# Designing a minibinder against an Ascomycota HAD-like protein

The target is a HAD-like protein from Ascomycota, possibly a single domain of it: MAPILKKYAAILFDLDGTLIDSTNAVIAHWTRFGNEHSIDPALILATSHGRRTIDIVRQYKPELANEEHIRALEAEIPKNNAADAKELPGARNLISRLEATGCKWAIVTSGTVALAEPWVKIMAFPRPKVFVTADSVGKGKPDPEGYLLARTLLNIPEDAAVLVVEDAPAGIRAGRAAGCDVVGLLTSHTRAEVEDAKPDFVVGDLESVEFMSRDEDGGILVLVGDPKELAN

The starting design is an 83-residue minibinder: FGYEDLNKEDKKDYKLQEKLLKEVEKLYKEKNPSEEVKYIAKVAYSIIRKMKKAAKEGDYEDFSFFLKNAIKLLRYAISKLKQ

Structure prediction before any mutation:
Amino acid sequence: MAPILKKYAAILFDLDGTLIDSTNAVIAHWTRFGNEHSIDPALILATSHGRRTIDIVRQYKPELANEEHIRALEAEIPKNNAADAKELPGARNLISRLEATGCKWAIVTSGTVALAEPWVKIMAFPRPKVFVTADSVGKGKPDPEGYLLARTLLNIPEDAAVLVVEDAPAGIRAGRAAGCDVVGLLTSHTRAEVEDAKPDFVVGDLESVEFMSRDEDGGILVLVGDPKELAN
Amino acid sequence: FGYEDLNKEDKKDYKLQEKLLKEVEKLYKEKNPSEEVKYIAKVAYSIIRKMKKAAKEGDYEDFSFFLKNAIKLLRYAISKLKQ
């Protein structure tokens, strides 16, 4: 898509598939879970993207779907698979600039704090002041609760424009339902899958969401779109 | 600091930024710019002011950052004006 200059009061980020590539860690995790419980791992993996671990466990092993067990289960993922995750292109540069300039930003993840905080530490990302996890909400994506909570905790006026950055259809729908503009990333899903969730923008990764400046009212000026499409 | 104090890359980029700014101003007079182009140009001018403030304050890192962003937005404005 051709780039467009936008202004937002805040930018809200998903974690897995958006800021970090945790694909191999997630595959290893659900493969182990499936084998331990005699469930085909491919079946779990086909339907797990963007969903909370408790929702997935409830589907296959409801007797294990309690907060204490899920928190313990998720804590094992970064502990056992730290080498299997890496930052996604453009993620560090963008969130580091937002943090350094005092712009409002947050992480809104389907993971529990036991999963999400270790990932942020392992990647050496700046920790956002607002960090919404599965522990923070009663309903997971595609419900907008997490993104709405982040807006509230960041003190964002109701009529202010907010950008959500997501890779999964459920998260894209959550961002839209929260009244935000949504950038869909092509980091973990096909273009057709991402576009079906109707994001406002579709880009390959966060190298196509460029921080330009913080304006005088604290607004975040970003250029969204593929810079190569200017070259014609 | 001033132009002569810049490294080689920033000297080249500064000249480019000046050229692009003149081109935007020329096309602005020749075309009927859209509201989008007007906004892009407004933001580019604001970034150039921040670039100049960084130079006055001796902040080479912020100068280079704003210089590169100004170039990107000026190129974007020119591309839109030529459509």
């Amino acid at each position: 898509m051709a780039p467009i200059l936008k202004k937002y009061a805040a930018i809200l980020f998903d974690l897995d598939g958006t800021l970090i590539d945790s694909t191999n860690a997630v595959i290893a995790h659900w493969t182990r879970f499936g084998n331990e419980h005699s469930i085909d791992p491919a079946l779990i993996l086909a339907t797990s993207h963007g969903r909370r671990t408790i929702d997935i466990v409830r589907q296959y092993k409801p007797e294990l779907a309690n907060e204490e067990h899920i928190r313990a289960l998720e804590a094992e993922i970064p502990k056992n698979n730290a080498a299997d995750a890496k930052e996604l292109p453009g993620a560090r540069n963008l969130i580091s600039r937002l943090e350094a300039t005092g712009c409002k930003w947050a992480i809104v993840t389907s993971g529990t704090v036991a999963l999400a905080e270790p990932w942020v530490k392992i990647m050496a990302f700046p920790r956002p002041k607002v960090f919404v996890t599965a522990d923070s909400v009663g309903k997971g994506k595609p419900d907008p609760e997490g993104y709405l909570l982040a807006r509230t905790l960041l003190n964002i006026p109701e009529d202010a424009a907010v950008l959500v950055v997501e890779d999964a259809p459920a998260g894209i729908r959550a961002g839209r339902a929260a009244g935000c503009d949504v950038v869909g990333l092509l980091t973990s899903h096909t273009r057709a899958e991402v576009e079906d969730a109707k994001p406002d923008f579709v880009v390959g990764d966060l190298e196509s969401v460029e921080f330009m400046s913080r304006d005088e009212d604290g607004g975040i000026l970003v250029l969204v779109g593929d810079p190569k499409e200017l070259a014609n | 600091f001033g132009y002569e104090d810049l490294n080689k890359e920033d000297k080249k980029d500064y000249k480019l930024q000046e050229k692009l700014l003149k081109e935007v101003e020329k096309l602005y007079k020749e075309k009927n710019p859209s509201e989008e182009v007007k906004y892009i140009a407004k933001v580019a001018y604001s970034i150039i002011r921040k670039m100049k403030k960084a130079a006055k304050e001796g902040d080479y890192e912020d100068f280079s950052f704003f210089l590169k962003n100004a170039i990107k937005l000026l190129r974007y404005a020119i591309s839109k004006l030529k459509q």

The site is mostly a patch of strands, comprising target residues L5 to K7, E210 to R214, L221 and L223. It is joined by R97 on a helix and by P3, L230 and A231 in loops. The binder's second helix presents Y39, V43, I47 and K50 to this surface, and its third presents F65, N69, K72, L73 and Y76.

Every structure and outcome here comes from a prediction model, and nothing was measured. Each step changes the best design so far, called the parent, and is compared with it.

Step 1. Y39F and K80R come together. Binder Y39 rests against target L5, while K80 has no stable contact. The pair is predicted to bind far better and becomes the parent. F39 now reaches target L221 as well as L5, R80 has no regular partner, and binder R75 gains a hydrogen bond to the backbone of target N232. A ring without its hydroxyl may sit more comfortably between two leucines, but neither change can be credited alone.

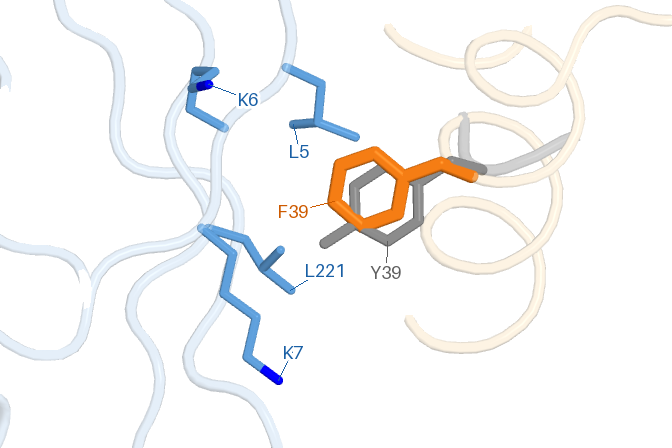
Y39F near target L5, K6, K7 and L221, with the old side chain in gray, the new one in orange and target residues in blue. Throughout, dashed lines are the polar contacts of just the one model drawn; the text goes by what most predictions agree on, which may be fewer bonds.

Step 2. L73A shortens a third-helix leucine that lies against target L5 and M212. Predicted binding is far worse, and the parent stays. The variant cannot be placed on the target with confidence. Alanine probably leaves a hollow where leucine filled the space between hydrophobic side chains.

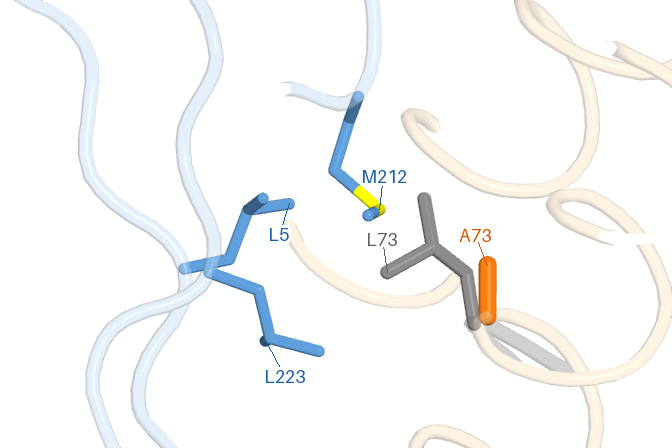
L73A laid onto the parent's pose, with target L5, M212 and L223.

Step 3. F65H replaces a ring that leans on target R97 and F211. This variant is predicted to bind worse and is dropped. H65 stays against R97 and hydrogen-bonds to it, but loses F211. Elsewhere, binder K50 gains a hydrogen bond to target S213, and R75 loses its bond to N232. The new polar contacts apparently do not make up for a larger, greasier ring against F211.

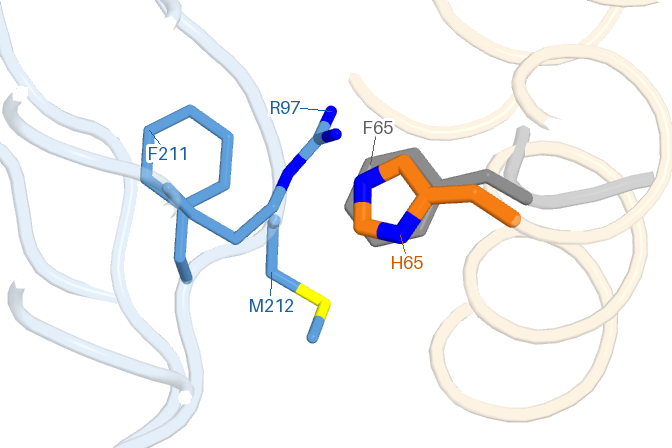
F65H beside target R97, F211 and M212.

Step 4. E36K reverses a charge on the second helix, at a position with no lasting target contact. The design is predicted to bind far worse, so E36 remains. K36 finds no partner either, and the contacts do not explain the loss.

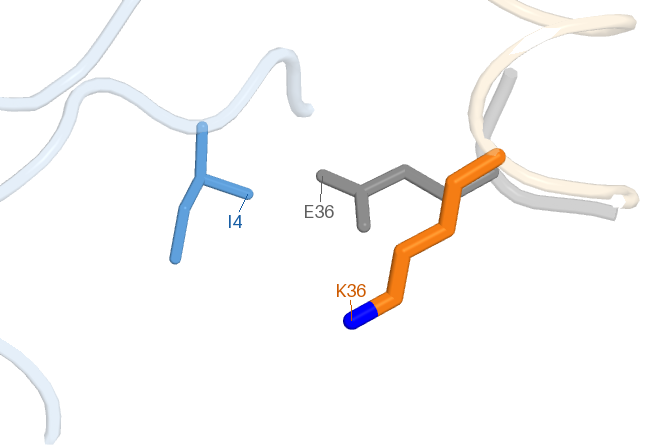
E36K with target I4.

Step 5. I40S and K50R both fall on the second helix. Binder I40 only grazes target L5, and K50 hydrogen-bonds to the backbone of target R214. Together they make predicted binding far worse, and neither is kept. No reliable placement emerges for this variant. Losing hydrophobic bulk near L5 could be responsible, as could the bulkier charged group at 50, and this step cannot separate them.

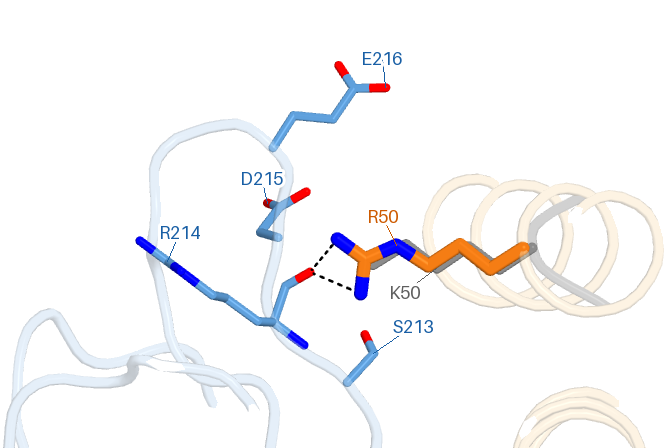
K50R with target S213, R214, D215 and E216.

Step 6. F66Y adds a hydroxyl to a ring that just brushes target M212 and S213. The result is predicted to bind better and takes over as the parent. Y66 settles against S213, while binder R75 gives up its hydrogen bond to target N232. Tyrosine's extra reach and polar tip may suit a spot beside a serine, although no new hydrogen bond appears.

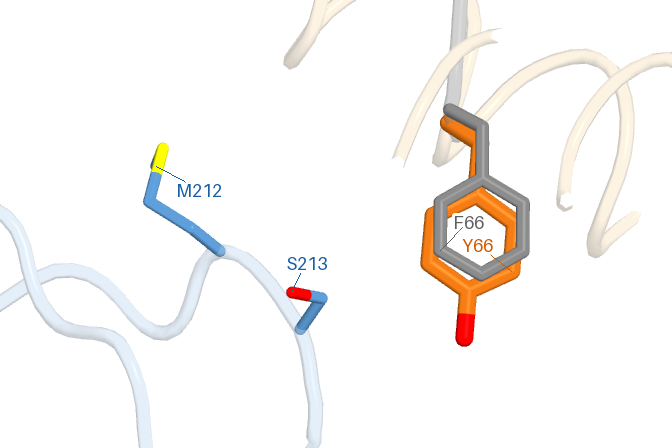
F66Y next to target M212 and S213.

Step 7. K50R is tried alone. In this parent, the lysine lies along target S213 and hydrogen-bonds to the R214 backbone. With arginine the design is predicted to bind worse, so lysine stays. R50 keeps the backbone bond but trades the close fit against S213 for a hydrogen bond, and binder Y76 loses touch with target I4. The slimmer lysine may simply fit better. The larger loss in step 5 hints that I40S also hurt, though the parents differ.

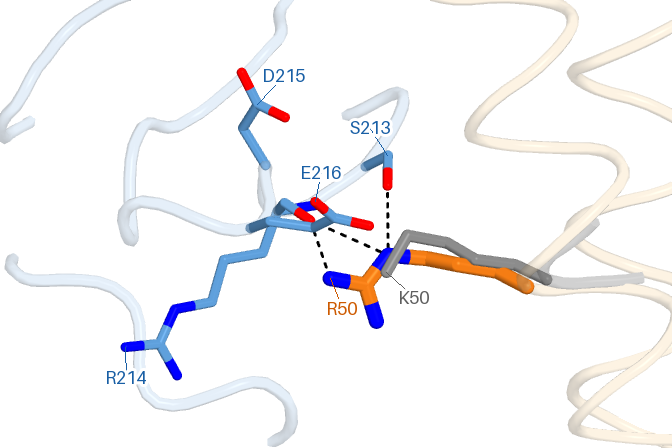
K50R alongside target S213, R214, D215 and E216.

Step 8. N69S is paired with R80K. Binder N69 hydrogen-bonds to the backbone of target F211 and M212 and rests on M212, while R80 by now bonds to the backbone of target P3. The prediction is for far worse binding, and both changes are discarded. S69 makes only glancing contact, K80 has no stable partner, and binder Y66 slips off target S213. An asparagine amide can both donate and accept hydrogen bonds along a strand, and serine is probably too short to substitute. The lost P3 bond may share the blame.

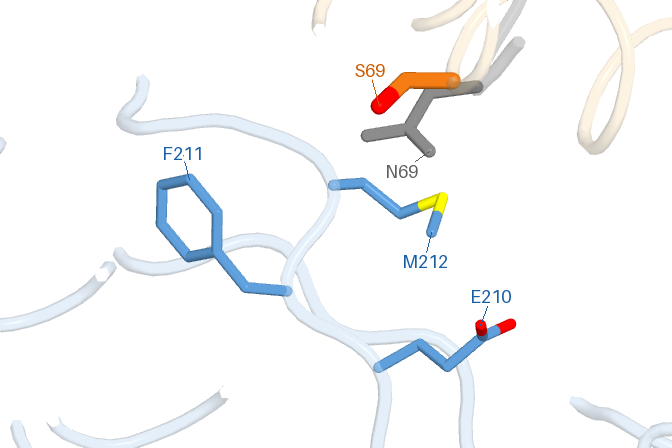
N69S facing target E210, F211 and M212.

Step 9. S46L enlarges a second-helix residue that has no consistent target contact. Predicted binding is about the same, and the parent is retained. L46 skims target S213 through E216 and L221. Binder R49 gains a salt bridge to target E216, and K50 swaps its snug contact with S213 for a hydrogen bond. This largely polar stretch seems to offer leucine little to bury itself in.

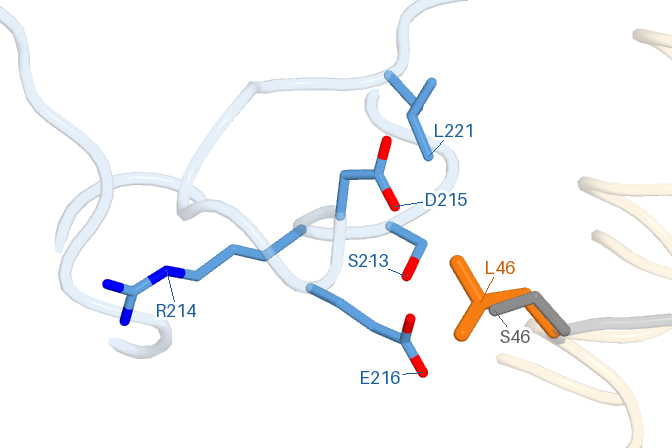
S46L near target S213, R214, D215, E216 and L221.

Step 10. F39L removes the ring that spans target L5 and L221. Leucine is predicted to bind worse, and F39 stays. L39 hardly reaches L5 and loses L221 altogether. Hydrophobicity alone appears insufficient here, with phenylalanine's size and shape likely needed to meet both leucines.

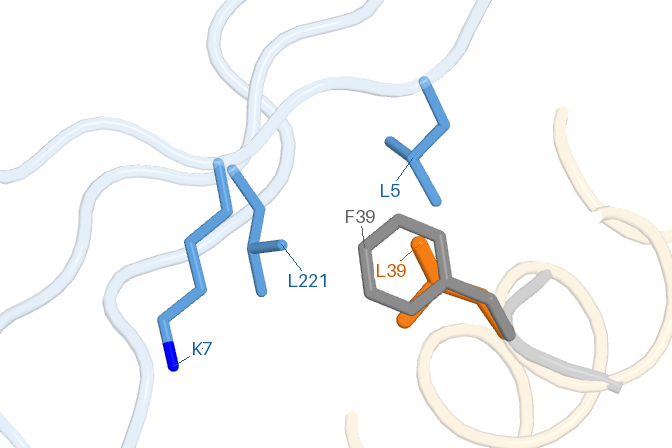
F39L with target L5, K7 and L221.

Step 11. F63V shrinks a third-helix residue that does not engage the target. The variant is predicted to bind about as well as the parent and is not adopted. V63 also stays clear of the target, which fits the neutral result, although binder Y66 loses its contact with target S213.

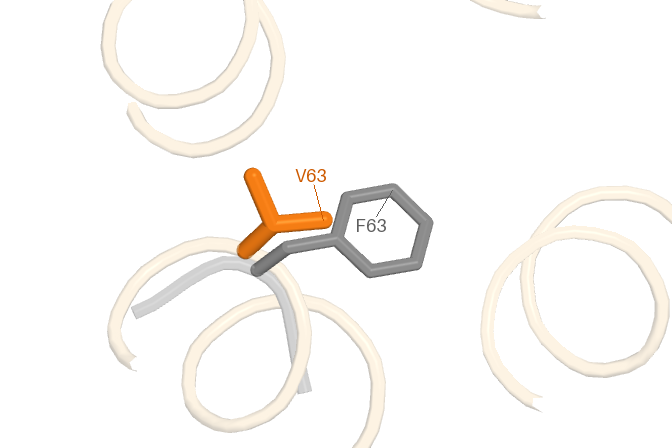
F63V, with no target residue close enough to be drawn.

Step 12. Y76L replaces a tyrosine that hydrogen-bonds to the backbone of target P3 and lies against P3, I4, L223 and L230. This design is predicted to bind better and becomes the new parent. L76 keeps only L230, but binder L73 now reaches target L223. The smaller side chain may let the helix seat more closely, a gain that tallying contacts at position 76 would miss.

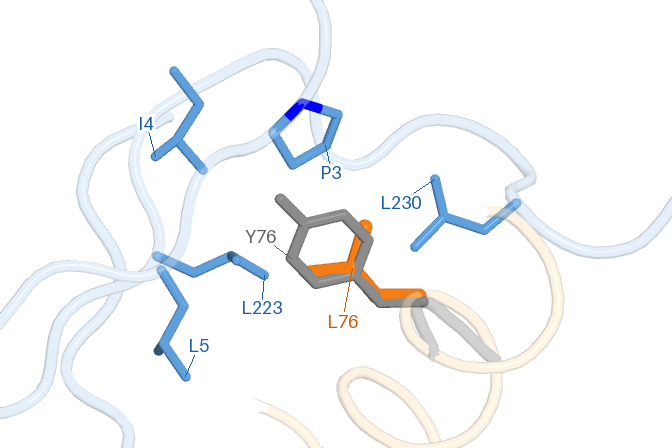
Y76L among target P3, I4, L5, L223 and L230.

Step 13. S46L returns, this time with R49K. Neither old residue holds a steady contact in the parent. Predicted binding is essentially unchanged, so neither change carries forward. L46 sits against target D215 and E216, and K49 only grazes E216. Binder F39 adds target K6, while K50 again exchanges its close fit against S213 for a hydrogen bond. As in step 9, a leucine beside acidic residues seems to earn little.

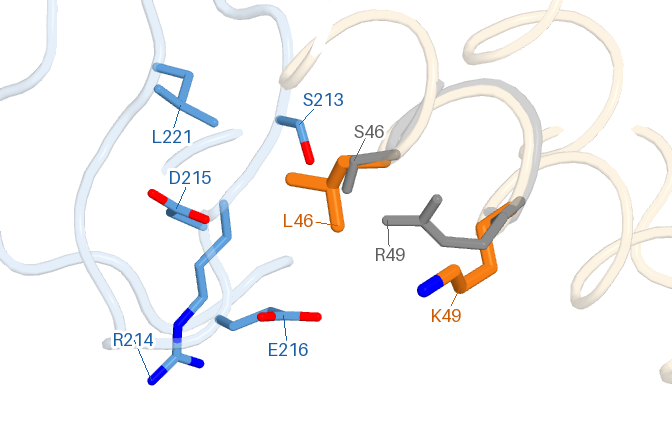
S46L and R49K with target S213, R214, D215, E216 and L221.

Step 14. F1M alters the binder's first residue, in a loop with no persistent target contact. It makes no real difference to predicted binding, and the parent stands. M1 is likewise outside the interface, which probably explains the result.

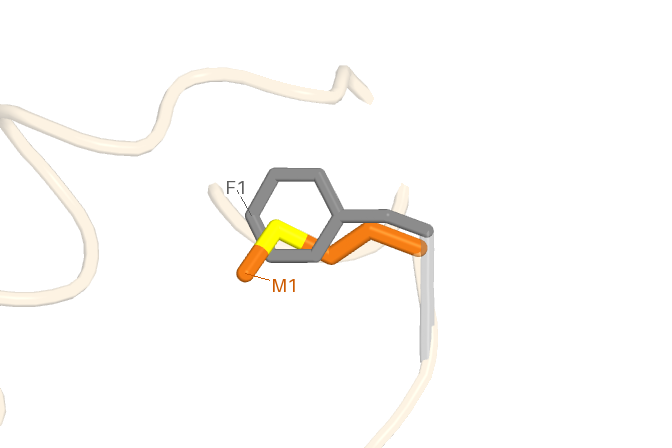
F1M, with no target residue near enough to show.

Step 15. K8P puts proline in the first helix, replacing a lysine that does not engage the target. The design is predicted to bind much as before, and K8 is kept. P8 makes no contact either. Proline can disrupt a helix, but any such effect does not show in this outcome.

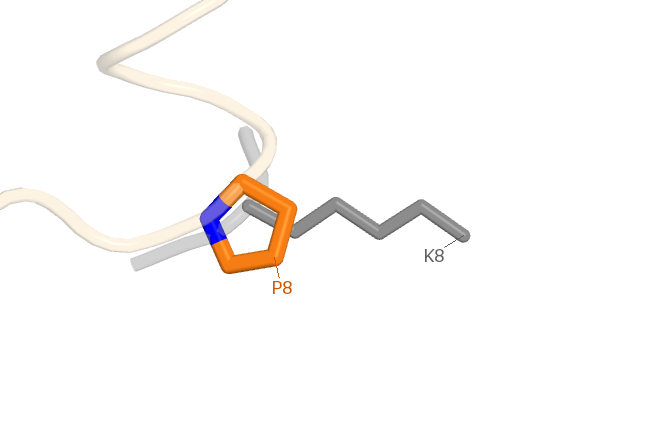
K8P, with no target residue within drawing range.

The best design is the one from step 12, carrying Y39F, F66Y, Y76L and K80R. Its interface is modelled with confidence, and it is predicted to bind far better than the start.

Its sequence is: FGYEDLNKEDKKDYKLQEKLLKEVEKLYKEKNPSEEVKFIAKVAYSIIRKMKKAAKEGDYEDFSFYLKNAIKLLRLAISRLKQ

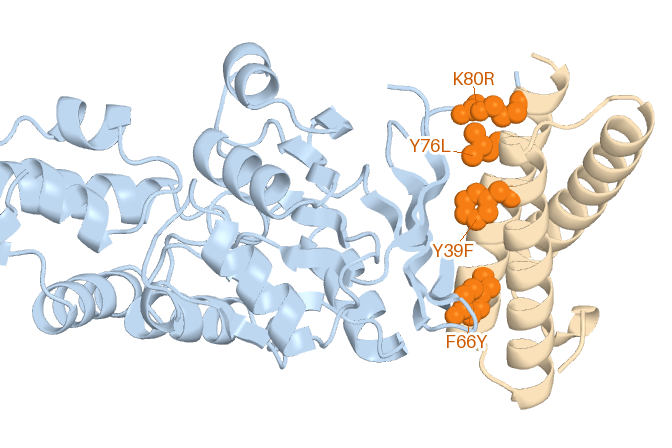
The final complex, with the target in pale blue, the binder in pale orange and side chains that differ from the start as orange spheres.

For this target, the predictions favor hydrophobic side chains sized to the strand surface. Binder F39, I40, V43, I47 and L73 together cover target L5, M212, L221 and L223, with an aromatic ring preferred to leucine at 39 and a full leucine preferred to alanine at 73. Phenylalanine suits position 65, against target R97 and F211. Tyrosine is favored at 66, near target S213, and leucine at 76, against target L230.

Among the polar contacts, the predictions favor keeping binder K50, N69 and R80, which hydrogen-bond to the target backbone at R214, F211 and M212, and P3 respectively, though N69 and R80 were never changed singly. Binder D62 and K72 form salt bridges with target R97 and E210, and their importance is untested.

The changes to avoid are L73A, F39L, F65H, K50R and E36K, along with the pairs I40S with K50R and N69S with R80K. The substitutions tried at binder positions 1, 8, 46, 49 and 63 leave predicted binding about where it was.